# A nanobody against Arabidopsis glycosyltransferase family protein 64 C3

The target is glycosyltransferase family protein 64 C3 from Arabidopsis thaliana: DPDPCDATNQREFQKLRSDQITVLINGYSEYRIPLLQTIVASYSSSSIVSSILVLWGNPSTPDQLLDQLYQNLTQYSPGSASISLIQQSSSSLNARFLPRSSVDTRAVLICDDDVEIDQRSLEFAFSVWKSNPDRLVGTFVRSHGFDLQGKEWIYTVHPDKYSIVLTKFMMMKQDYLFEYSCKGGVEMEEMRMIVDQMRNCEDILMNFVAADRLRAGPIMVGAERVRDWGDARNEEVEERVRDVGLSSRRVEHRKRRGNCIREFHRVMGKMPLMYSYGKVVNSVGEQGLCRKAGKLVFCDRD

The starting nanobody, numbered sequentially along its chain, is: QVQLQESGGGLVQPGGSLRLSCAASGFTFSDYWMSWVRQAPGEGREWVSDISGSGGYTYYADSVKGRFTIARDNVKNTLYLLMDSLKSDDTAVYYCARELYYDRSGEGYFDYWGQGTQVTVSS

This is the structural model for those sequences.
């Protein structure tokens, strides 16, 4: 393949398609293939999806299984989106953000193999992104914070602000693939190595890249229906996914991701993450409750 | 093809020590975080400790911190758990497990498990 960082392969933003998106979805676990097939079929049915690239990151997977996966992906996906299965040469999480010449859309959707949102919400997210093409737009958010007692940056959830969009659903301009993978010199090289060591945190690093470049936080969008098979607390996970997680490990996960934030801060010498506030929702009819003729109804409704 | 085989369990008195080993084959061992997970009789599985591919990062459950040490030998493709100051509460089957990459919900997901080795702490 050509060098993904060869700048002659990059197209100007204005010449990329503005009416559709390219979906980049990671797959790794052979036990999650049925979920992956379901998610691909769902997103392929949307008219805003031009293509779906399934990025397979497990080098141990037999070729026969991958051939069957590709056949199933193409056979059972009802839309017009082109579907590709790309076996990556390594298990590095950084590889999910490699620029690819086949991406001809202004926007890419980065997603995992265990979360799906409904079609109307996918289209709404794209509408929000089109109005904010430099921002990361997603449905799942987290925060950085500063722990005063420990005097260190941490990975956390705040009830009223956020700074990190998760790769469960992350829409962004395709230029960020090149920024992440090809620019930033020795600092970015070291941070990508940290991602490889942690086998985690590529999503946090992309948020650092975007925040540093834009000097603004991401945008959270609401979804009408969410299926999250990666969260063992959800009832559907127990029926559909064999590799259900251990809840006793949640504290380790937060500590590891907090360590990523601290390492990225150390390497950059600054904290570029910025807070955003509020969630954009596809609703104009709700404005709180008002009393009209003795009844509580939404304000500003007929 | 991925195989994980634990050994080193046994019967020990409270306050005693054991070293568990897990032999790994069928994959590039040094690329993966590895965990120890235990299951006491009649209880669910409890994560105990993990270690990065290079060995440079380790984490422990609060119940074992200070008493257990996780280590790995990437030349021999072997994961270790050194257990000191053992208590009756440590009685369990101990499994080694390979970490799955795509856990964004904070749950510990493991794609391959060993058969387990029994540790019994009894007076």
């Amino acid at each position: 393949d050509p060098d993904p960082c060869d700048a002659t392969n990059q197209r100007e933003f204005q010449k990329l398609r503005s009416d559709q998106i390219t979906v980049l979805i990671n797959g790794y676990s052979e036990y999650r293939i049925p979920l992956l097939q379901t998610i691909v079929a769902s997103y392929s049915s949307s008219s805003i999806v031009s293509s779906i690239l399934v990025l397979w990151g497990n080098p141990s997977t037999p070729d026969q299984l991958l051939d069957q996966l590709y056949q199933n992906l193409t056979q059972y996906s009802p839309g017009s989106a082109s579907i590709s299965l790309i076996q990556q040469s390594s298990s590095s999480l950084n590889a999910r953000f490699l620029p690819r010449s086949s991406v001809d859309t202004r926007a890419v959707l980065i997603c995992d193999d265990d979360v799906e949102i409904d079609q109307r919400s996918l289209e709404f997210a794209f509408s929000v992104w089109k109005s904010n093409p430099d921002r990361l737009v997603g449905t799942f958010v987290r925060s950085h914070g500063f722990d005063l007692q420990g005097k260190e940056w941490i990975y956390t959830v705040h009830p009223d602000k956020y700074s990190i969009v998760l790769t469960k659903f992350m829409m962004m301009k395709q230029d960020y693939l090149f920024e992440y993978s090809c620019k930033g010199g020795v600092e970015m090289e070291e941070m990508r190595m940290i991602v490889d060591q942690m086998r985690n945190c590529e999503d946090i690093l992309m948020n650092f890249v975007a925040a540093d470049r834009l000097r603004a936080g991401p945008i959270m969008v609401g979804a009408e229906r969410v299926r999250d098979w990666g969260d063992a607390r959800n009832e559907e996970v127990e029926e559909r996914v064999r590799d259900v997680g251990l809840s006793s490990r949640r504290v380790e996960h937060r500590k590891r991701r907090g360590n990523c934030i601290r390492e990225f801060h150390r390497v950059m010498g600054k904290m570029p993450l910025m807070y955003s506030y509020g969630k954009v929702v596809n609703s104009v009819g709700e404005q709180g409750l008002c009393r009209k003729a003795g009844k509580l109804v939404f304000c500003d409704r007929d | 093809q991925v195989q994980l085989q634990e050994s080193g369990g046994g019967l020990v008195q409270p306050g005693g020590s054991l070293r568990l080993s897990c032999a790994a084959s069928g994959f590039t061992f040094s690329d993966y975080w590895m965990s120890w997970v235990r299951q006491a009789p009649g209880e669910g599985r409890e994560w105990v400790s993990d270690i990065s591919g290079s060995g440079g990062y380790t984490y422990y459950a609060d119940s074992v911190k200070g008493r257990f040490t996780i280590a790995r030998d990437n030349v021999k493709n072997t994961l270790y758990l050194l257990m000191d100051s053992l208590k009756s509460d440590d009685t369990a089957v101990y499994y080694c497990a390979r970490e799955l990459y795509y856990d964004r919900s904070g749950e510990g997901y493991f794609d391959y498990w060993g058969q387990g080795t029994q540790v019994t702490v009894s007076s």

The structures and binding effects described here, however plausible, are computed rather than measured.

## CDR3 and its neighbor CDR2

Where Tyr101 to Trp and Ser105 to Asp are made in CDR3, the binder's predicted affinity slips. Asp105 forms salt bridges with target Arg142, Lys168 and Arg233 but sits near the like-charged Asp231. The ring at 101 leaves target Tyr28 and Leu93 for Asn200, Arg249 and His253, and binder Arg104 loses its salt bridges. Either change could be responsible, and neither is kept.

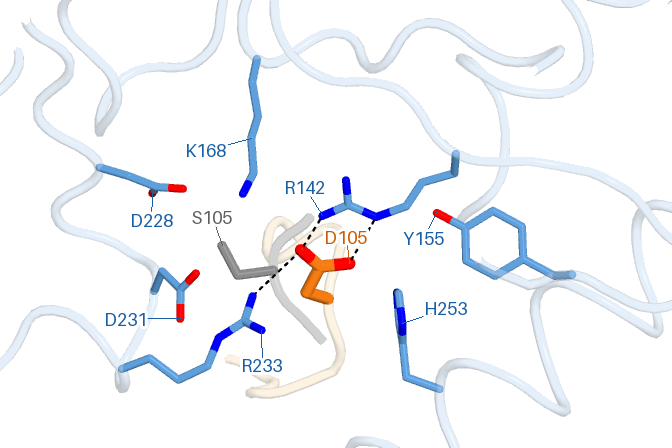
Ser105 to Asp, with the old side chain gray, the new one orange, and target residues including Arg142, Lys168 and Asp231 blue. Throughout, dashed lines are the polar contacts of just the one model drawn; the text goes by what most predictions agree on, which may be fewer bonds.

In this model, Tyr59 to Trp in CDR2 with Arg104 to Ser in CDR3 appears to leave the binder far worse at binding. Trp59 still lies against the target helix but lacks tyrosine's hydrogen bond to Asn259. The short Ser104 touches target Leu166, giving up arginine's salt bridges to Glu202 and Asp203. The starting design stands.

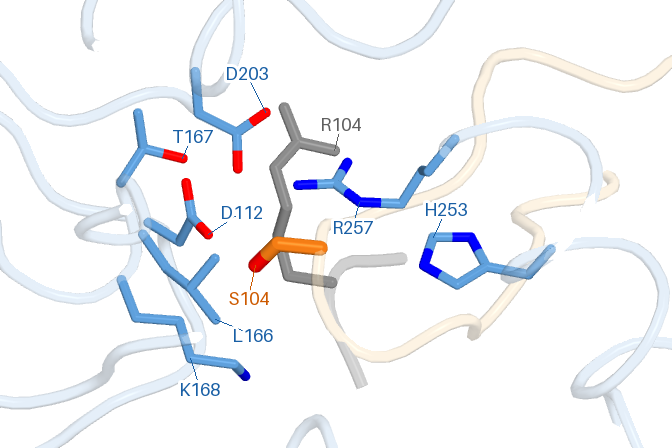
Arg104 to Ser, near target Leu166, Thr167 and Asp203.

Flagging Tyr102 to Phe with Arg104 to Ser: predicted binding is probably looser than at the start. Previously without a steady partner, position 102 now meets target Arg249, Glu252, His253 and Arg256, and Ser104 hydrogen-bonds to target Asp112. These gains apparently do not offset what is lost, and the mutant is dropped.

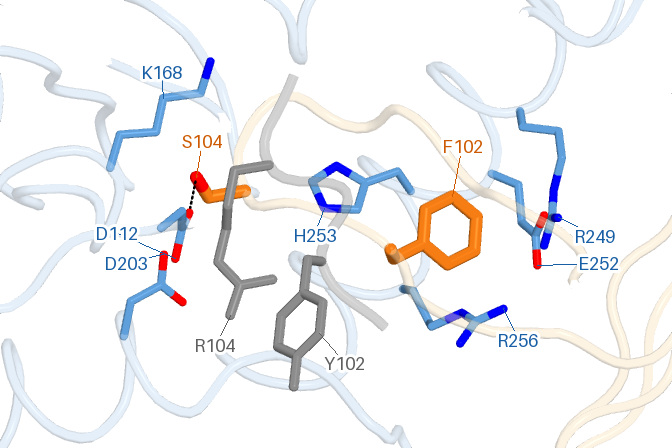
Tyr102 to Phe and Arg104 to Ser, with target Asp112, Arg249 and His253.

Where Arg104 to Ser accompanies Glu107 to Tyr in CDR3, computed affinity falls. Ser104 only grazes the target, while Tyr107 trades a salt bridge to target Arg250 for contact with Asp243. Serine at 104 is common to these last three rejected mutants, which makes it suspect, though none isolates it.

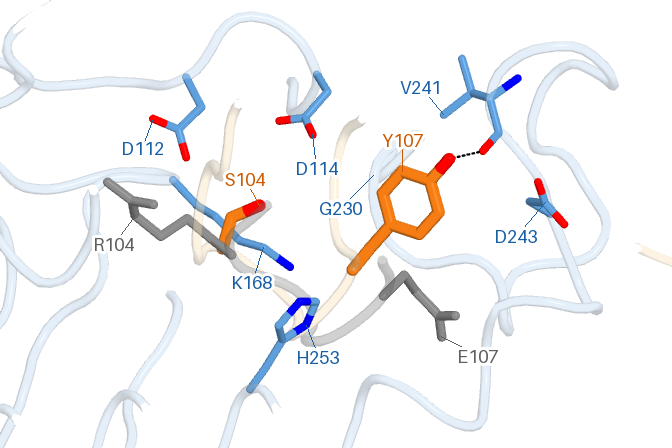
Arg104 to Ser and Glu107 to Tyr, with target Asp112, Lys168 and Asp243.

In this model, Tyr59 to Phe, Asp103 to Gly, Arg104 to Gly and Ser105 to Asp together appear to improve binding. The pose shifts. Ser105 had hydrogen-bonded to target Lys168 and Gly230; Asp105 pairs with Arg142 and hydrogen-bonds to Tyr155 and His253. Phe59 loses the hydrogen bond to target Asn259 but reaches the nonpolar Met198.

The glycines make little contact, and their flexibility may help the loop seat Asp105. Arg104 is thus dispensable in this setting, although no single change can take the credit. All four carry forward as the best design so far.

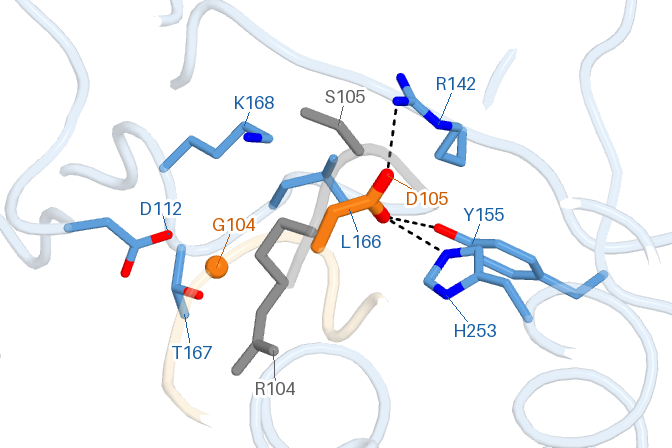
Arg104 to Gly and Ser105 to Asp, with target Arg142, Tyr155 and His253.

## The aromatic flanks of CDR3

Flagging Tyr101 to Phe with Tyr102 to His: predicted binding is probably indistinguishable from the best design so far. Phe101 keeps target Leu93 and adds Tyr28, Ser91 and Arg199. His102 hydrogen-bonds to target Arg32, whereas tyrosine only brushed Tyr28. The extra contacts bring no evident gain, so both tyrosines stay.

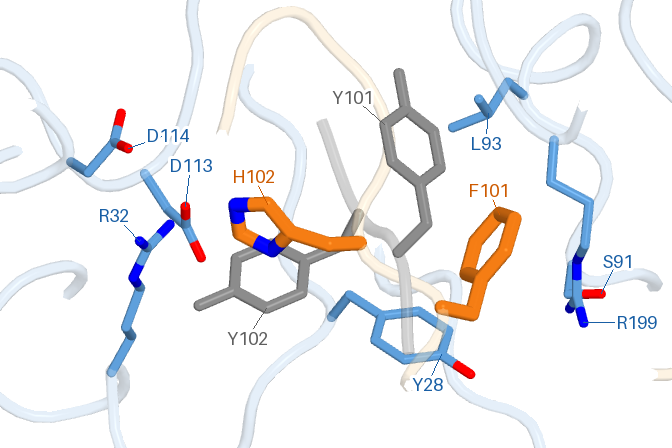
Tyr101 to Phe and Tyr102 to His, with target Tyr28, Arg32 and Leu93.

Where Phe110 to Tyr and Tyr112 to His are made at the end of CDR3, predicted affinity climbs slightly. Either ring at 110 rests on target Val244, and neither residue at 112 has a steady partner, so the contacts do not explain the gain. Both changes are kept.

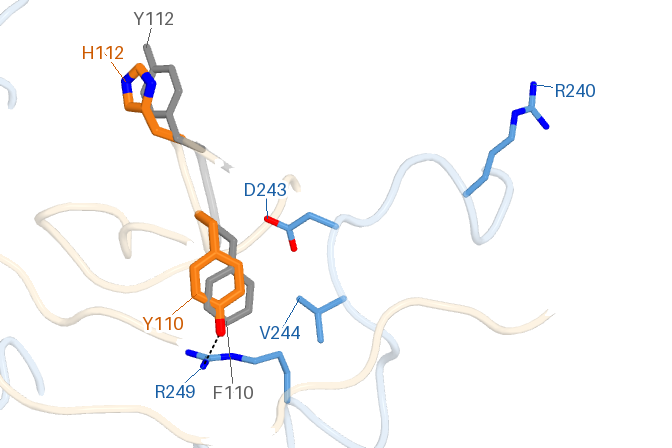
Phe110 to Tyr and Tyr112 to His, with target Arg240, Val244 and Arg249.

In this model, Tyr109 to Trp appears to leave binding no better or worse. The larger ring retains target Arg249 and also reaches Val244, but the added surface seems to count for little. Tyr109 stays.

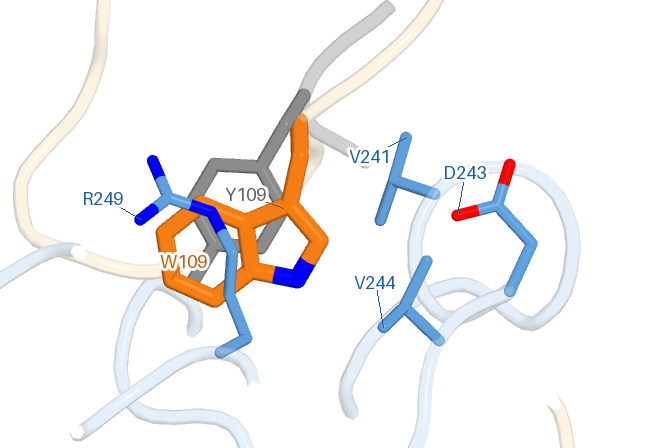
Tyr109 to Trp, beside target Val244 and Arg249.

Flagging Tyr101 to Phe alone: modelled affinity probably matches the best design so far. The pose shifts and the hydrogen bond to target Ser91 disappears, yet the ring still touches Tyr28, Ser91 and Arg199. This suggests the hydroxyl contributes little. The change is not adopted.

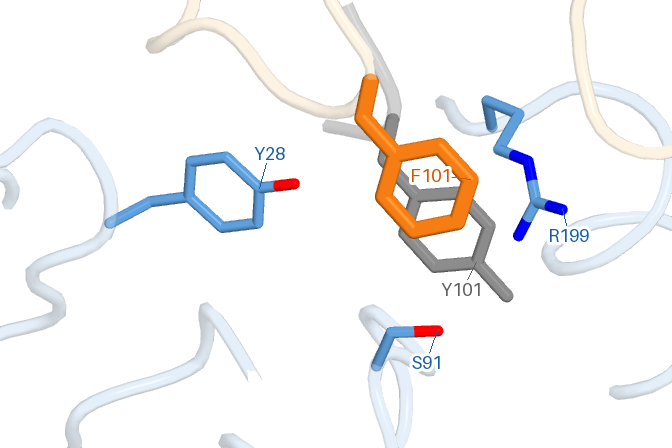
Tyr101 to Phe, among target Tyr28, Ser91 and Arg199.

## Charged contacts across the loops

Where Gly106 to Lys is made in the middle of CDR3, predicted affinity edges up. Glycine scarcely reached target Gly230, whereas lysine extends to form salt bridges with Asp112 and Asp114. The backbone of binder Gly104 also gains hydrogen bonds to target Asn200 and Glu202. A positive charge suits this acidic patch, though repulsion from nearby target Arg32 may limit the benefit. Lys106 joins the best design so far.

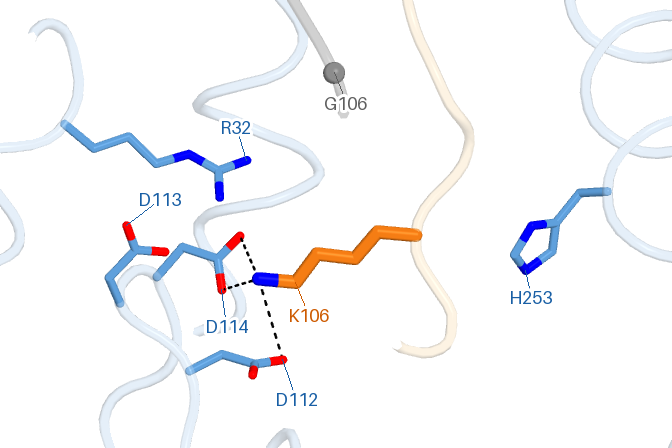
Gly106 to Lys, with the old binder laid onto the new pose, near target Arg32, Asp112 and Asp114.

In this model, Asp50 to Leu in CDR2 appears to leave the binder far worse at binding. Leucine still touches target Glu252 and removes a like-charge pairing there, but it cannot replace the salt bridge to Arg256. Binder Trp33 also loses its hold on target Gln197 and Arg199. The aspartate's charge is probably worth much more than the repulsion costs, and Asp50 stays.

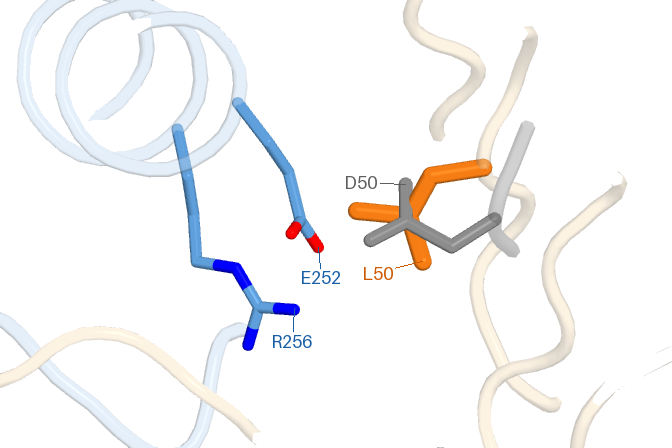
Asp50 to Leu, beside target Glu252 and Arg256.

Flagging Trp33 to Ser in CDR1 with Asp105 to Gln in CDR3: binding is predicted to be far looser. Trp33 had lain against target Met198, Arg199 and Arg256 and hydrogen-bonded to the Gln197 backbone, while Asp105 paired with target Arg142 and Arg257. The mutant cannot be placed reliably, so its contacts are unknown. Losing the large ring, the charge or both could explain the result, and it is discarded.

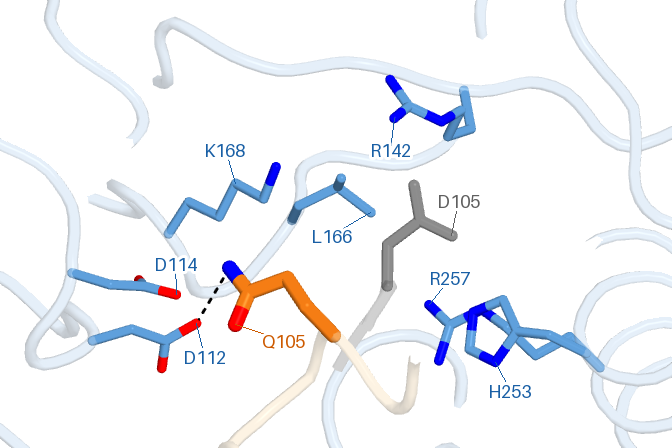
Asp105 to Gln, with target Arg142, His253 and Arg257.

## The rings of CDR2 and CDR3

Where Phe59 to Tyr, Tyr101 to Trp and Tyr110 to Phe are combined, computed affinity slips. Tyr59 regains its hydrogen bond to target Asn259 but leaves Met198, and binder Tyr57 loses target Glu263. Trp101 adds target Leu93 but drops the hydrogen bond to Arg199, while position 110 loses its backbone bond to target Arg240. The cost cannot be assigned to one change, and none is kept.

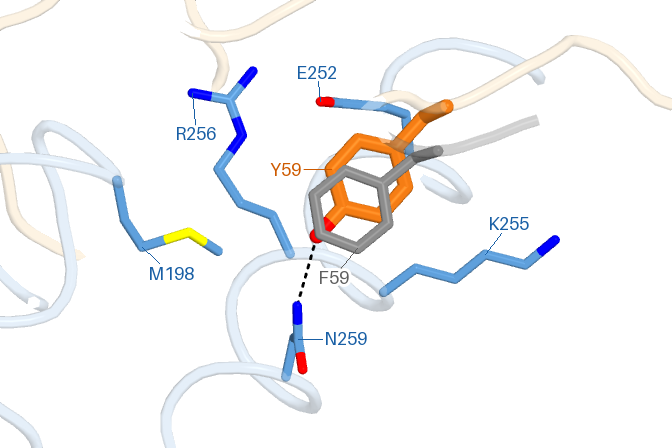
Phe59 to Tyr, with target Met198, Lys255 and Asn259.

In this model, Tyr101 to Phe, now alongside Lys106, appears to leave binding about the same. The ring gives up its hydrogen bond to target Arg199 but stays against that residue and touches Arg256. Again the hydroxyl seems optional, and the design remains as it was.

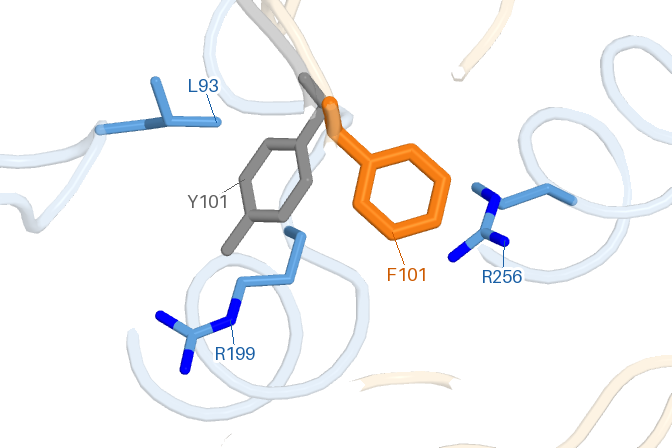
Tyr101 to Phe, with target Leu93, Arg199 and Arg256.

Flagging Tyr101 to Phe, Gly108 to Ser and Tyr110 to Phe: predicted affinity is probably level with the best design so far. Phe101 touches target Leu93 and Arg199. Positions 108 and 110 lose their backbone hydrogen bonds to target Arg249 and Arg240, respectively, and make only glancing contact. The contacts do not show why this is tolerated, and the changes are not adopted.

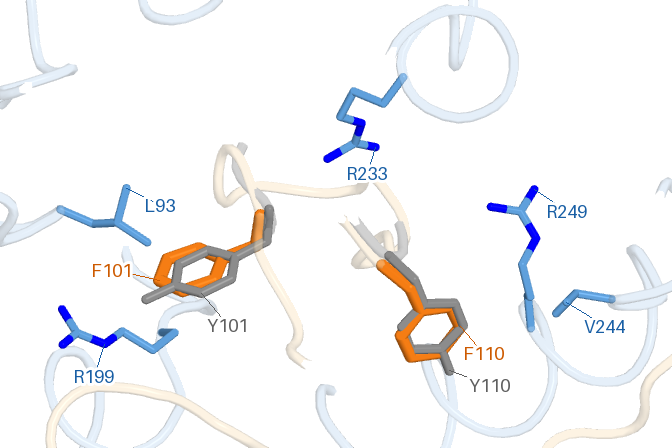
Tyr101 to Phe and Tyr110 to Phe, with target Leu93, Arg199 and Val244.

## The whole interface

The best design overall carries Tyr59 to Phe, Asp103 to Gly, Arg104 to Gly, Ser105 to Asp, Gly106 to Lys, Phe110 to Tyr and Tyr112 to His. It is predicted to bind far better than the start, with a confidently modelled interface.

Its sequence is: QVQLQESGGGLVQPGGSLRLSCAASGFTFSDYWMSWVRQAPGEGREWVSDISGSGGYTFYADSVKGRFTIARDNVKNTLYLLMDSLKSDDTAVYYCARELYYGGDKEGYYDHWGQGTQVTVSS

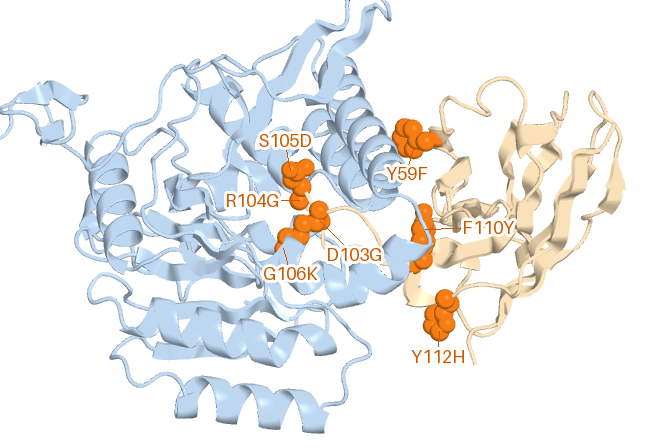
The final complex, with the target pale blue, the binder pale orange and the side chains that differ from the start as orange spheres.

The predictions favor a binder whose charges match each patch of this target: Asp50 facing target Arg256, Asp105 facing Arg142 and Arg257, and, for a smaller gain, Lys106 reaching Asp112 and Asp114. They also favor aromatic Trp33 and Phe59 around target Met198, flexible glycines at binder positions 103 and 104, and, slightly, Tyr110 with His112. Of these preferences, only Asp50 and Lys106 rest on single changes.

Either Tyr or Phe serves at binder position 101, and either Tyr or Trp at 109. The predictions disfavor leucine at 50 and, in the combinations tried, serine at 104, tryptophan at 59 or 101, and removing Trp33 and Asp105 together.